User: My target is 6-carboxy-5,6,7,8-tetrahydropterin synthase from Planctomycetota, possibly a single domain, and my binder is an antibody Fv.

Target: MSLTIMRRIRFCAGHRLLRHGGMCEHFHGHNYVADFFVEGDSQDEVGRVVDFSELKRRVKGWIDENWDHAFLISHEDDNARKALEMVEPSRFYVLPYNPTAENMAKYLLEEVCPQVLDGSGANAVSVRIWETQDSYAEASVDQNSGQTSVGSAISSAEF

Starting design: VH: EVQLQQSGAELVRPGASVKLSCTASGFSISRQIIHWVKQRPEQGLEWIGRIKVFRGSAEYDPSFQGKATITADTSSNTAYLELSSLTSEDTAVYYCTRLSINGGAYRDYWGQGTSVTVSS VL: DIQMTQSPASLSASVGETVTITCRASGNINNKLAWYQQKQGKSPQLLVYNANNLADGVPSRFSGSGSGTQYSLKINSLQPEDFGSYYCQHLELGPPLTFGGGTKLEVK

Backbone model:
């Protein structure tokens, strides 16, 4: 049996989805919520999987440095990149795929958490990205195979 | 202490295959990304590919497609690089590494390298 | 795929001199660039990440700079232990994560 804890990080970011064909193909933004679900190999002497403030420092630190107040764009989106480079100052972050909520969750789980949580004694098992209070996308690791799965759900959430 | 310990030197014949190992200590590879890098004698570094161990999938530089196969075994905390249909161009030192990616002040870790010599 | 062009391929300098090594990317890599040092017979070690941040334990005489497609590694007041090979690598997070061709820094 493993114990899981969650840390919630709020940030704002802009993006657009290349080849979407609808409203998300325009530049726009969200007040995002990222939920990091982590588990550890053991508990410390007071029964904790990992210190909540240490978990916050690691994941919030990365988001503050890279995504908060930034535009997220696909590496294939040369036009968006050129537009953002014409604006000074400008913060943007390039993803290897369209910055959908699903791909943002996948990226945090697969590319960010392994390094950010290194040495913490904890590992991320899933990440949820909320674009609104009503829905989220989640990437998670299949514990038996170590494989990542991605899905979306509609849920009521209180922020 | 974090270490990547690689298997010993290999002397192999052309046309054979070889499987190199890279065992981690001080961390679990199950939630990590392990990269492999080639360096021919007196030459630069070439990125071969990586495995997202938690996903069980590998990605390769196109020039290594069909040449290299990267796998991992979480129970032994070991990543592997298999090289097939060996030629003299495969004579090199091969490194496994956990690269520092995405801007953290996190330290990279490199194995000591495994020398592969392909000779007839 | 992003290609990295590193120059010069070799460089001779004396202890105490200042040297600069450059990398050009075939496309904008948004400061996702690392610099490595490799001493002869040893594994590479990270010097600089995100173009301009020193890795832990790296002396302040090393500095990275640049943006977009043009990046540089500067070594002020060379020390005897600084001779060896240097490589850049882009980390735009799309494979392949290619290296520059390398720069061999030799004592004059």
């Amino acid at each position: 049996m493993s114990l899981t804890i969650m840390r919630r990080i709020r940030f704002c970011a802009g993006h657009r989805l290349l080849r979407h064909g609808g409203m998300c193909e325009h530049f726009h933004g969200h007040n995002y919520v990222a939920d990091f679900f982590v588990e550890g190999d053991s508990q410390d002497e007071v029964g904790r999987v990992v210190d909540f403030s240490e978990l916050k420092r690691r994941v919030k630190g990365w988001i503050d440095e890279n995504w908060d107040h930034a535009f997220l764009i696909s590496h294939e989106d040369d036009n968006a990149r050129k537009a953002l480079e014409m604006v000074e100052p400008s913060r943007f972050y390039v993803l290897p795929y369209n910055p959908t909520a699903e791909n943002m969750a996948k990226y945090l789980l697969e590319e960010v958490c392994p390094q950010v949580l290194d040495g913490s004694g904890a590992n991320a098992v899933s990440v949820r990205i909320w674009e609104t209070q009503d829905s989220y996308a989640e990437a998670s690791v299949d514990q038996n195979s170590g494989q990542t799965s991605v899905g979306s759900a509609i849920s009521s959430a209180e922020f | 202490e974090v270490q990547l310990q690689q298997s010993g030197a290999e002397l192999v014949r052309p046309g054979a295959s070889v499987k190199l190992s890279c065992t981690a200590s001080g961390f679990s590879i199950s939630r990590q990304i392990i990269h492999w890098v080639k360096q021919r004698p007196e030459q630069g570094l070439e990125w071969i590919g990586r495995i997202k161990v938690f996903r069980g999938s590998a990605e390769y530089d196109p020039s290594f497609q069909g040449k290299a196969t990267i796998t991992a075994d979480t129970s032994s905390n070991t990543a592997y690089l298999e090289l097939s249909s060996l030629t003299s161009e495969d004579t090199a030192v091969y490194y496994c590494t956990r690269l520092s990616i995405n801007g953290g002040a996190y330290r990279d870790y490199w194995g000591q390298g495994t020398s592969v010599t392909v000779s007839s | 795929d992003i290609q990295m062009t590193q120059s010069p391929a070799s460089l001779s300098a004396s202890v105490g001199e200042t040297v600069t090594i450059t990398c050009r990317a075939s496309g904008n890599i948004n400061n996702k660039l690392a610099w490595y040092q490799q001493k002869q017979g040893k594994s590479p070690q990270l010097l600089v990440y995100n173009a301009n941040n020193l890795a832990d334990g790296v002396p302040s005489r090393f500095s990275g700079s640049g943006s977009g497609t043009q990046y540089s590694l500067k070594i002020n007041s060379l020390q005897p232990e600084d001779f060896g090979s240097y490589y850049c690598q882009h980390l735009e997070l799309g494979p392949p994560l290619t290296f520059g061709g390398g720069t061999k820094l030799e004592v004059k």

How does it sit?

Expert: All structures and binding outcomes here are predicted by a model, not measured. Numbering runs sequentially along each chain, without an antibody scheme.

The heavy chain covers an acidic helix and the following loop. Heavy-chain R50, K52 and R55 form salt bridges to the target's E110 and E111 pair, and heavy-chain R98 to target D118. Heavy-chain F54 rests against target E110 and P114. The light chain lies over target R81, E85, F92 to V94, and Y107.

User: What does heavy-chain Q32R do in the first round?

Expert: It makes the design more likely to bind, by the model. Glutamine hydrogen-bonds to the backbone of target P114. Arginine instead lies against target D118, forms a salt bridge with it and hydrogen-bonds to target N123, while the pose shifts. A long, positive side chain seems to suit this acidic loop. This becomes the best design so far.

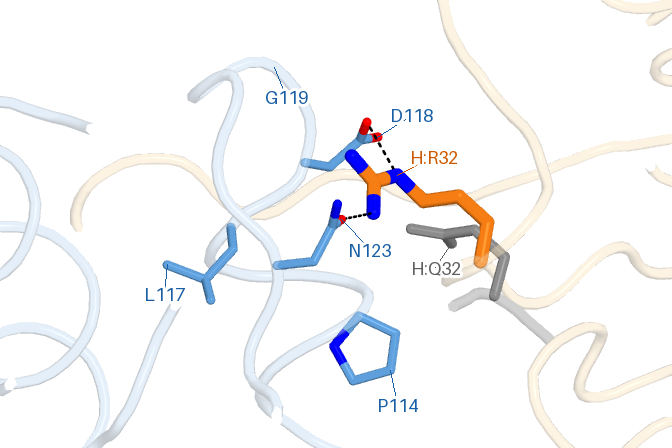
Heavy-chain Q32R near target P114, D118 and N123, with the old side chain gray, the new one orange and target residues blue. Dashes in these pictures mark polar contacts in a single prediction; the text goes by what most predictions agree on, which may be fewer bonds.

User: What about adding heavy-chain K52N?

Expert: The model finds binding about as likely as before. Lysine's salt bridges to target E110 and E111 give way to a hydrogen bond with the E110 backbone, and the pose moves. The charge appears dispensable, but the edit is not kept.

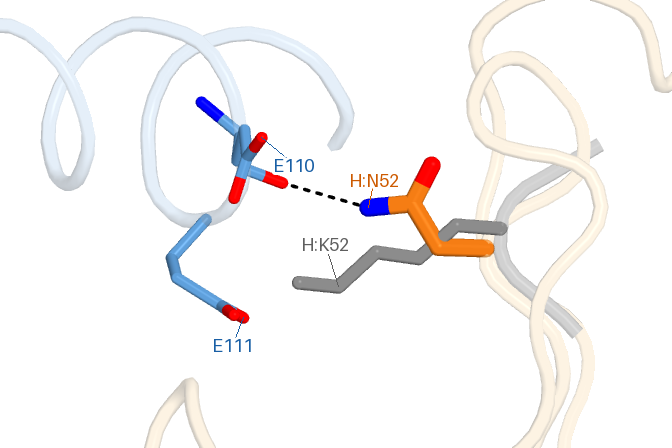
Heavy-chain K52N beside target E110 and E111.

User: And heavy-chain K52N+F54I+N102Y?

Expert: This combination is predicted to be more likely to bind. Heavy-chain N52 again bonds to the target's E110 backbone. Where phenylalanine meets target E110 and P114, isoleucine settles against L109, E110 and V141, and its backbone hydrogen-bonds to target T148. Heavy-chain Y102 trades asparagine's hydrogen bond to target R57 for packing against R58.

The pose shifts, moving light-chain L93 from target V94 onto W62, E111 and V112. Better nonpolar packing may explain the gain, though no single edit can take the credit. All three join heavy-chain Q32R in the best design so far.

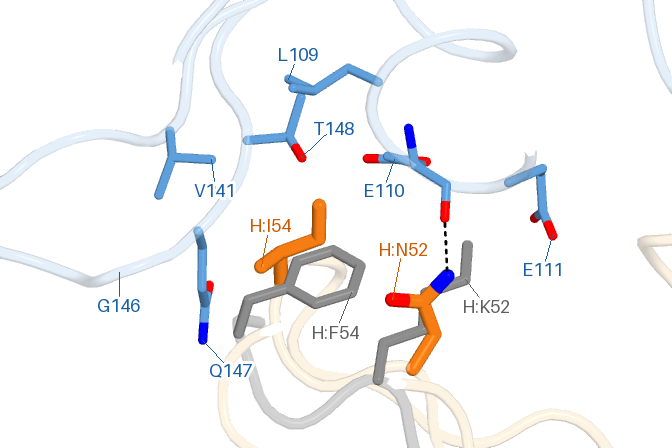
Heavy-chain K52N+F54I with target L109, E110, V141 and T148.

User: How does light-chain G94T fare?

Expert: By the model, it is far less likely to bind. Glycine only grazes target Y107 and E111, and threonine holds no lasting contact. Elsewhere, heavy-chain R32 gains hydrogen bonds to the target backbone, but heavy-chain R55 loses its salt bridge to target E110 and heavy-chain S100 its hydrogen bond to target D118. The loop may need glycine's flexibility, and glycine stays.

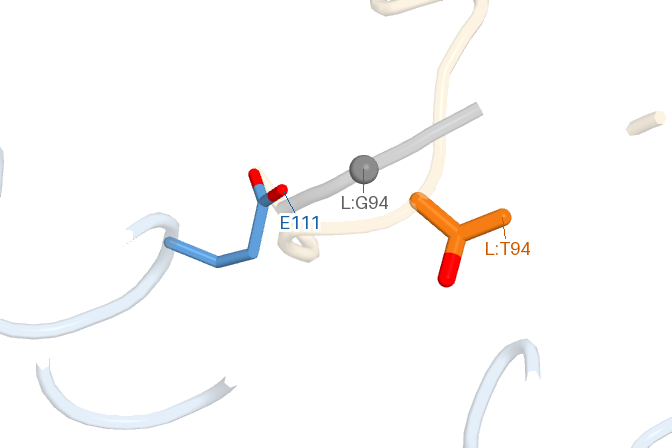
Light-chain G94T near target E111.

User: What happens with heavy-chain N52Q?

Expert: Binding becomes less likely in the prediction. Glutamine keeps the hydrogen bond to the target's E110 backbone and adds packing there, while light-chain N30 stops packing against target F92. The extra length may nudge the Fv, but the local contacts do not explain the drop. Asparagine stays.

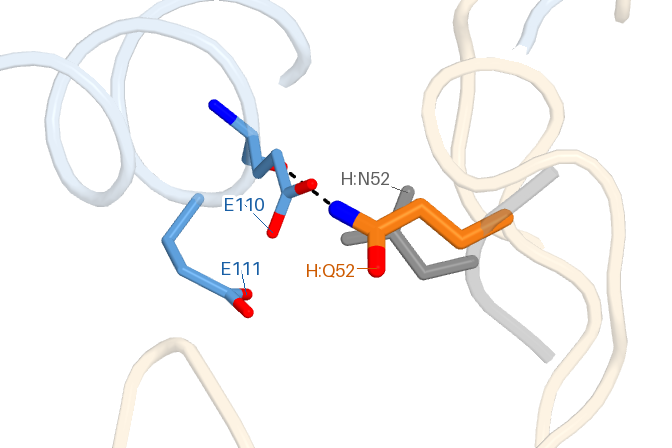
Heavy-chain N52Q beside target E110 and E111.

User: And light-chain G94S?

Expert: The model makes it much less likely to bind than the best design so far, so it is dropped. Serine finds no stable contact, and the same heavy-chain links to target E110 and D118 disappear as with threonine. Since even a small side chain does this, the position probably needs glycine's backbone freedom or lack of bulk.

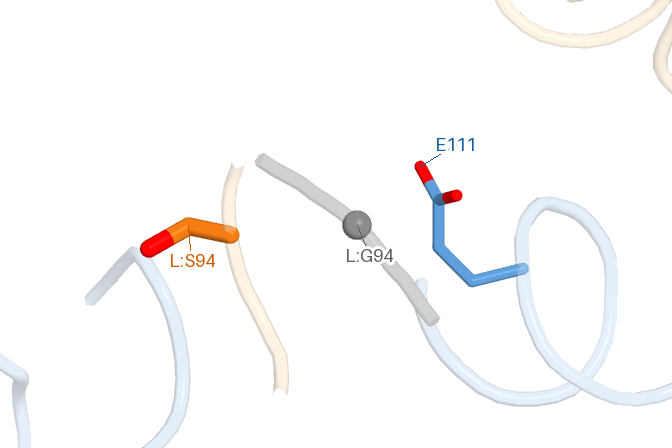
Light-chain G94S near target E111.

User: What about heavy-chain R31K+R55N + light-chain N30Y?

Expert: Predicted binding is far less likely. Heavy-chain K31 still touches target N123, but lacks arginine's salt bridge to E39, packing against V141 and hydrogen bond to the A124 backbone. Heavy-chain N55 replaces the salt bridge to target E110 with a hydrogen bond and touches T148. Light-chain Y30 spreads over target R81, F92 and V94, hydrogen-bonding to R81 instead of the F92 backbone. The lost salt bridges may matter, but this round cannot separate the edits. None is kept.

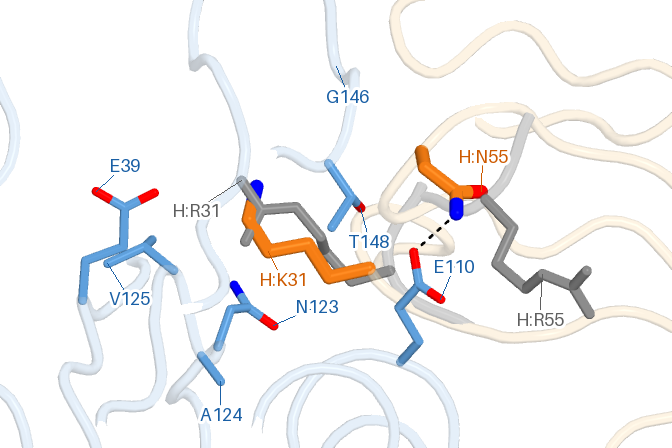
Heavy-chain R31K+R55N with target E39, E110, N123 and T148.

User: How about heavy-chain V53L + light-chain K32R+L93I?

Expert: That design is less likely to bind, by the model, and is set aside. Heavy-chain position 53 only brushes the target either way. Light-chain R32 keeps lysine's hydrogen bond to target N66 and adds contact with Y93. Light-chain I93 sits on target H75 and V94, away from leucine's place on W62, E111 and V112. Leaving that patch is a plausible cost, though not isolated here.

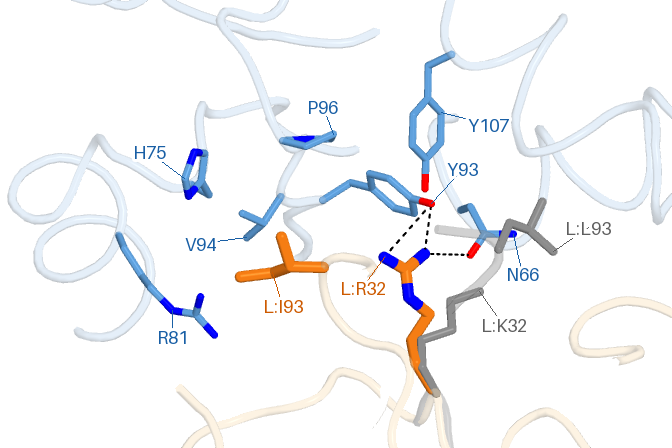
Light-chain K32R+L93I near target N66, H75, Y93 and V94, with the old binder laid onto the new pose.

User: What does light-chain L93E do alone?

Expert: It leaves the design far less likely to bind in the model. Glutamate abandons the patch around target W62 for a salt bridge with target R81 and contact with V94. Heavy-chain R55 also loses its salt bridge to target E110. A carboxylate presumably fits poorly between nonpolar side chains and the target's acidic E111. Leucine stays.

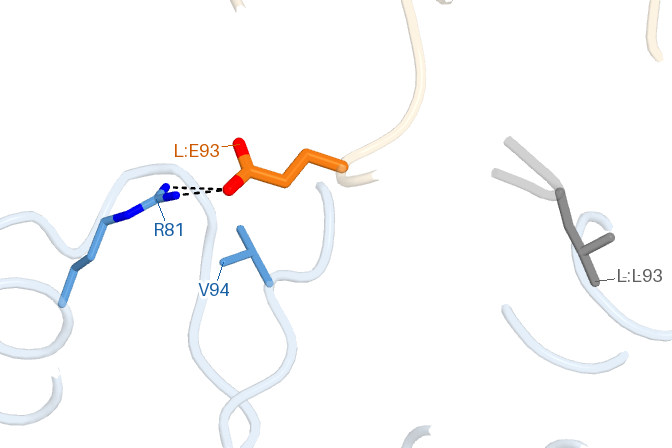
Light-chain L93E near target R81 and V94, with the old binder laid onto the new pose.

User: And light-chain N30H?

Expert: The model judges it less likely to bind. Histidine still rests on target F92 but lacks asparagine's hydrogen bond to that backbone, and light-chain L93 slips from its patch onto target V94. The small amide may help hold the light chain in register, and it is retained.

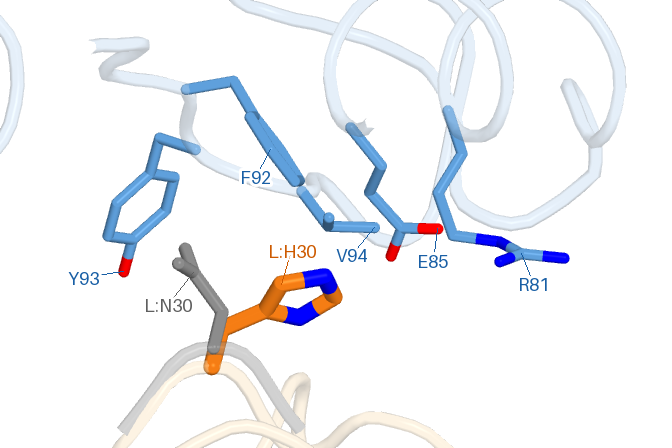
Light-chain N30H with target R81, F92 and V94.

User: What comes of heavy-chain I33F+L99D+S100R?

Expert: Binding is much less likely, by the model. In the best design so far, heavy-chain I33 touches target P114, heavy-chain L99 skims target Q115 and D118, and heavy-chain S100 hydrogen-bonds to D118. The variant cannot be placed reliably, so contacts cannot explain the result. Added bulk and charge might disturb this area. The edits are dropped.

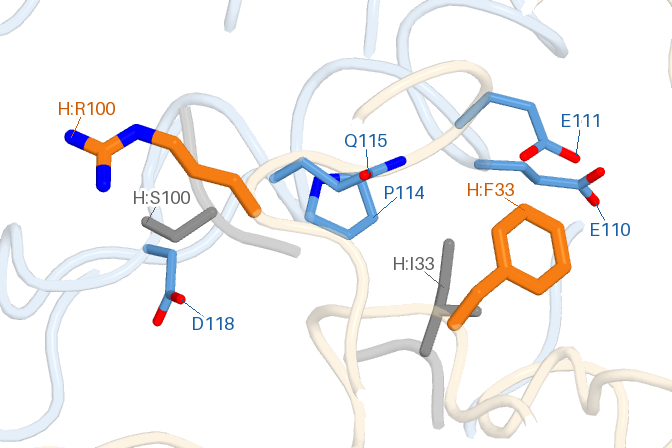
Heavy-chain I33F+S100R near target P114, Q115 and D118, with the variant laid onto the earlier design's pose.

User: What about heavy-chain I101L?

Expert: It comes out less likely to bind in the prediction. Leucine preserves the backbone hydrogen bond with target Q115 and contact with V116, but no longer packs against Q115. Heavy-chain R55's salt bridge to target E110 also goes. Isoleucine's branch near the backbone may fit this helix better, and it stays.

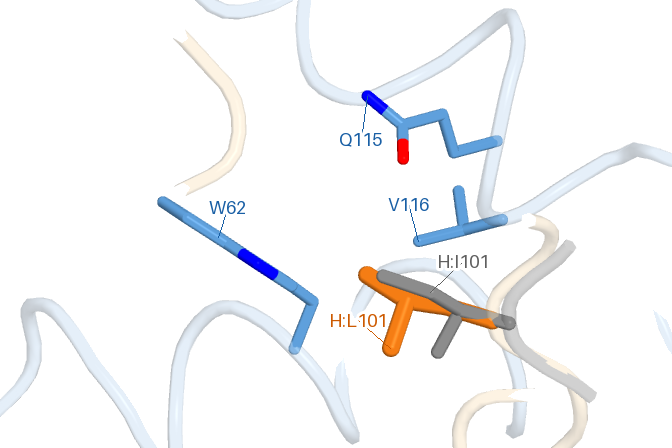
Heavy-chain I101L with target W62, Q115 and V116.

User: And heavy-chain R32N+I54S+G103Y?

Expert: By the model, this design is less likely to bind. Heavy-chain N32 loses arginine's hold on target D118 and N123. Heavy-chain S54 gives up the packing against target L109, E110 and V141, along with the bonds to T148. Heavy-chain Y103 reaches target E54, R57 and R58, where glycine has no steady contact, but that apparently does not repay the losses. Nothing is carried forward.

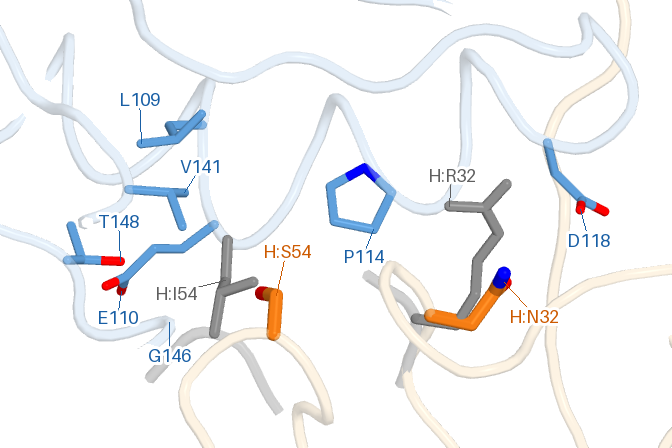
Heavy-chain R32N+I54S with target L109, D118, V141 and T148.

User: How does heavy-chain N52D+I54S + light-chain L93F do?

Expert: It is predicted to be far less likely to bind, and is not kept. No dependable pose emerges, so explanations are tentative. Aspartate could be repelled where asparagine bonds to target E110, serine offers little to target L109 and V141, and phenylalanine may not fit leucine's place against target W62.

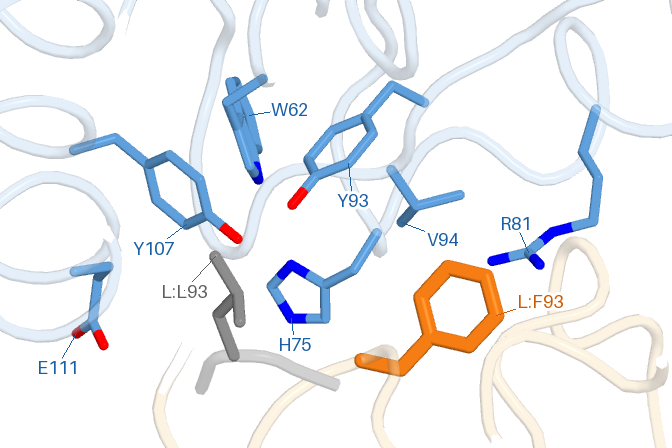
Light-chain L93F near target W62, V94 and E111, with the variant laid onto the earlier design's pose.

User: Which design is best overall, and what does this target want?

Expert: The best carries heavy-chain Q32R+K52N+F54I+N102Y with the light chain unchanged. By the model, it is far more likely to bind than the start, and its interface is confidently predicted.

Final design: VH: EVQLQQSGAELVRPGASVKLSCTASGFSISRRIIHWVKQRPEQGLEWIGRINVIRGSAEYDPSFQGKATITADTSSNTAYLELSSLTSEDTAVYYCTRLSIYGGAYRDYWGQGTSVTVSS VL: DIQMTQSPASLSASVGETVTITCRASGNINNKLAWYQQKQGKSPQLLVYNANNLADGVPSRFSGSGSGTQYSLKINSLQPEDFGSYYCQHLELGPPLTFGGGTKLEVK

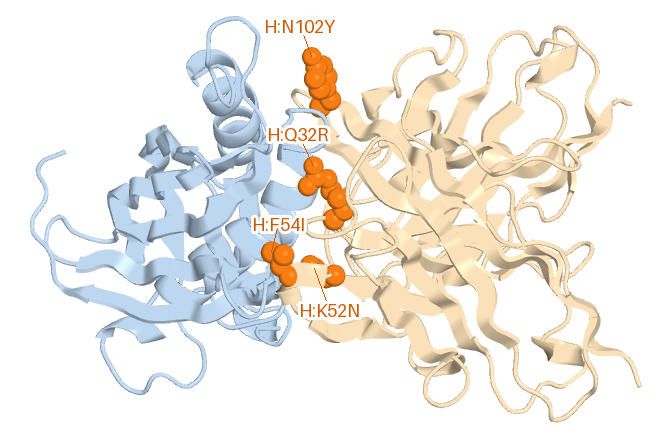
The whole final complex, with the target pale blue, the binder pale orange and side chains that differ from the start as orange spheres.

The predictions favor arginines facing the target's acids: heavy-chain R31 at target E39, heavy-chain R32 and R98 at target D118, heavy-chain R50 at target E111 and heavy-chain R55 at target E110. Of these, only R32 is supported by a single edit.

They also favor branched nonpolar side chains, with heavy-chain I54 against target L109 and V141, heavy-chain I101 against target Q115 and V116, and light-chain L93 against target W62 and V112. Heavy-chain Y102 adds a ring against target R58, though it and I54 gain only as part of a group. Asparagines at heavy-chain 52 and light-chain 30 suit the target's backbone, although lysine does about as well at 52 in the earlier design.

The predictions argue against replacing light-chain G94, putting an acid at light-chain 93, swapping in glutamine at heavy-chain 52 or histidine at light-chain 30, and treating leucine and isoleucine as interchangeable.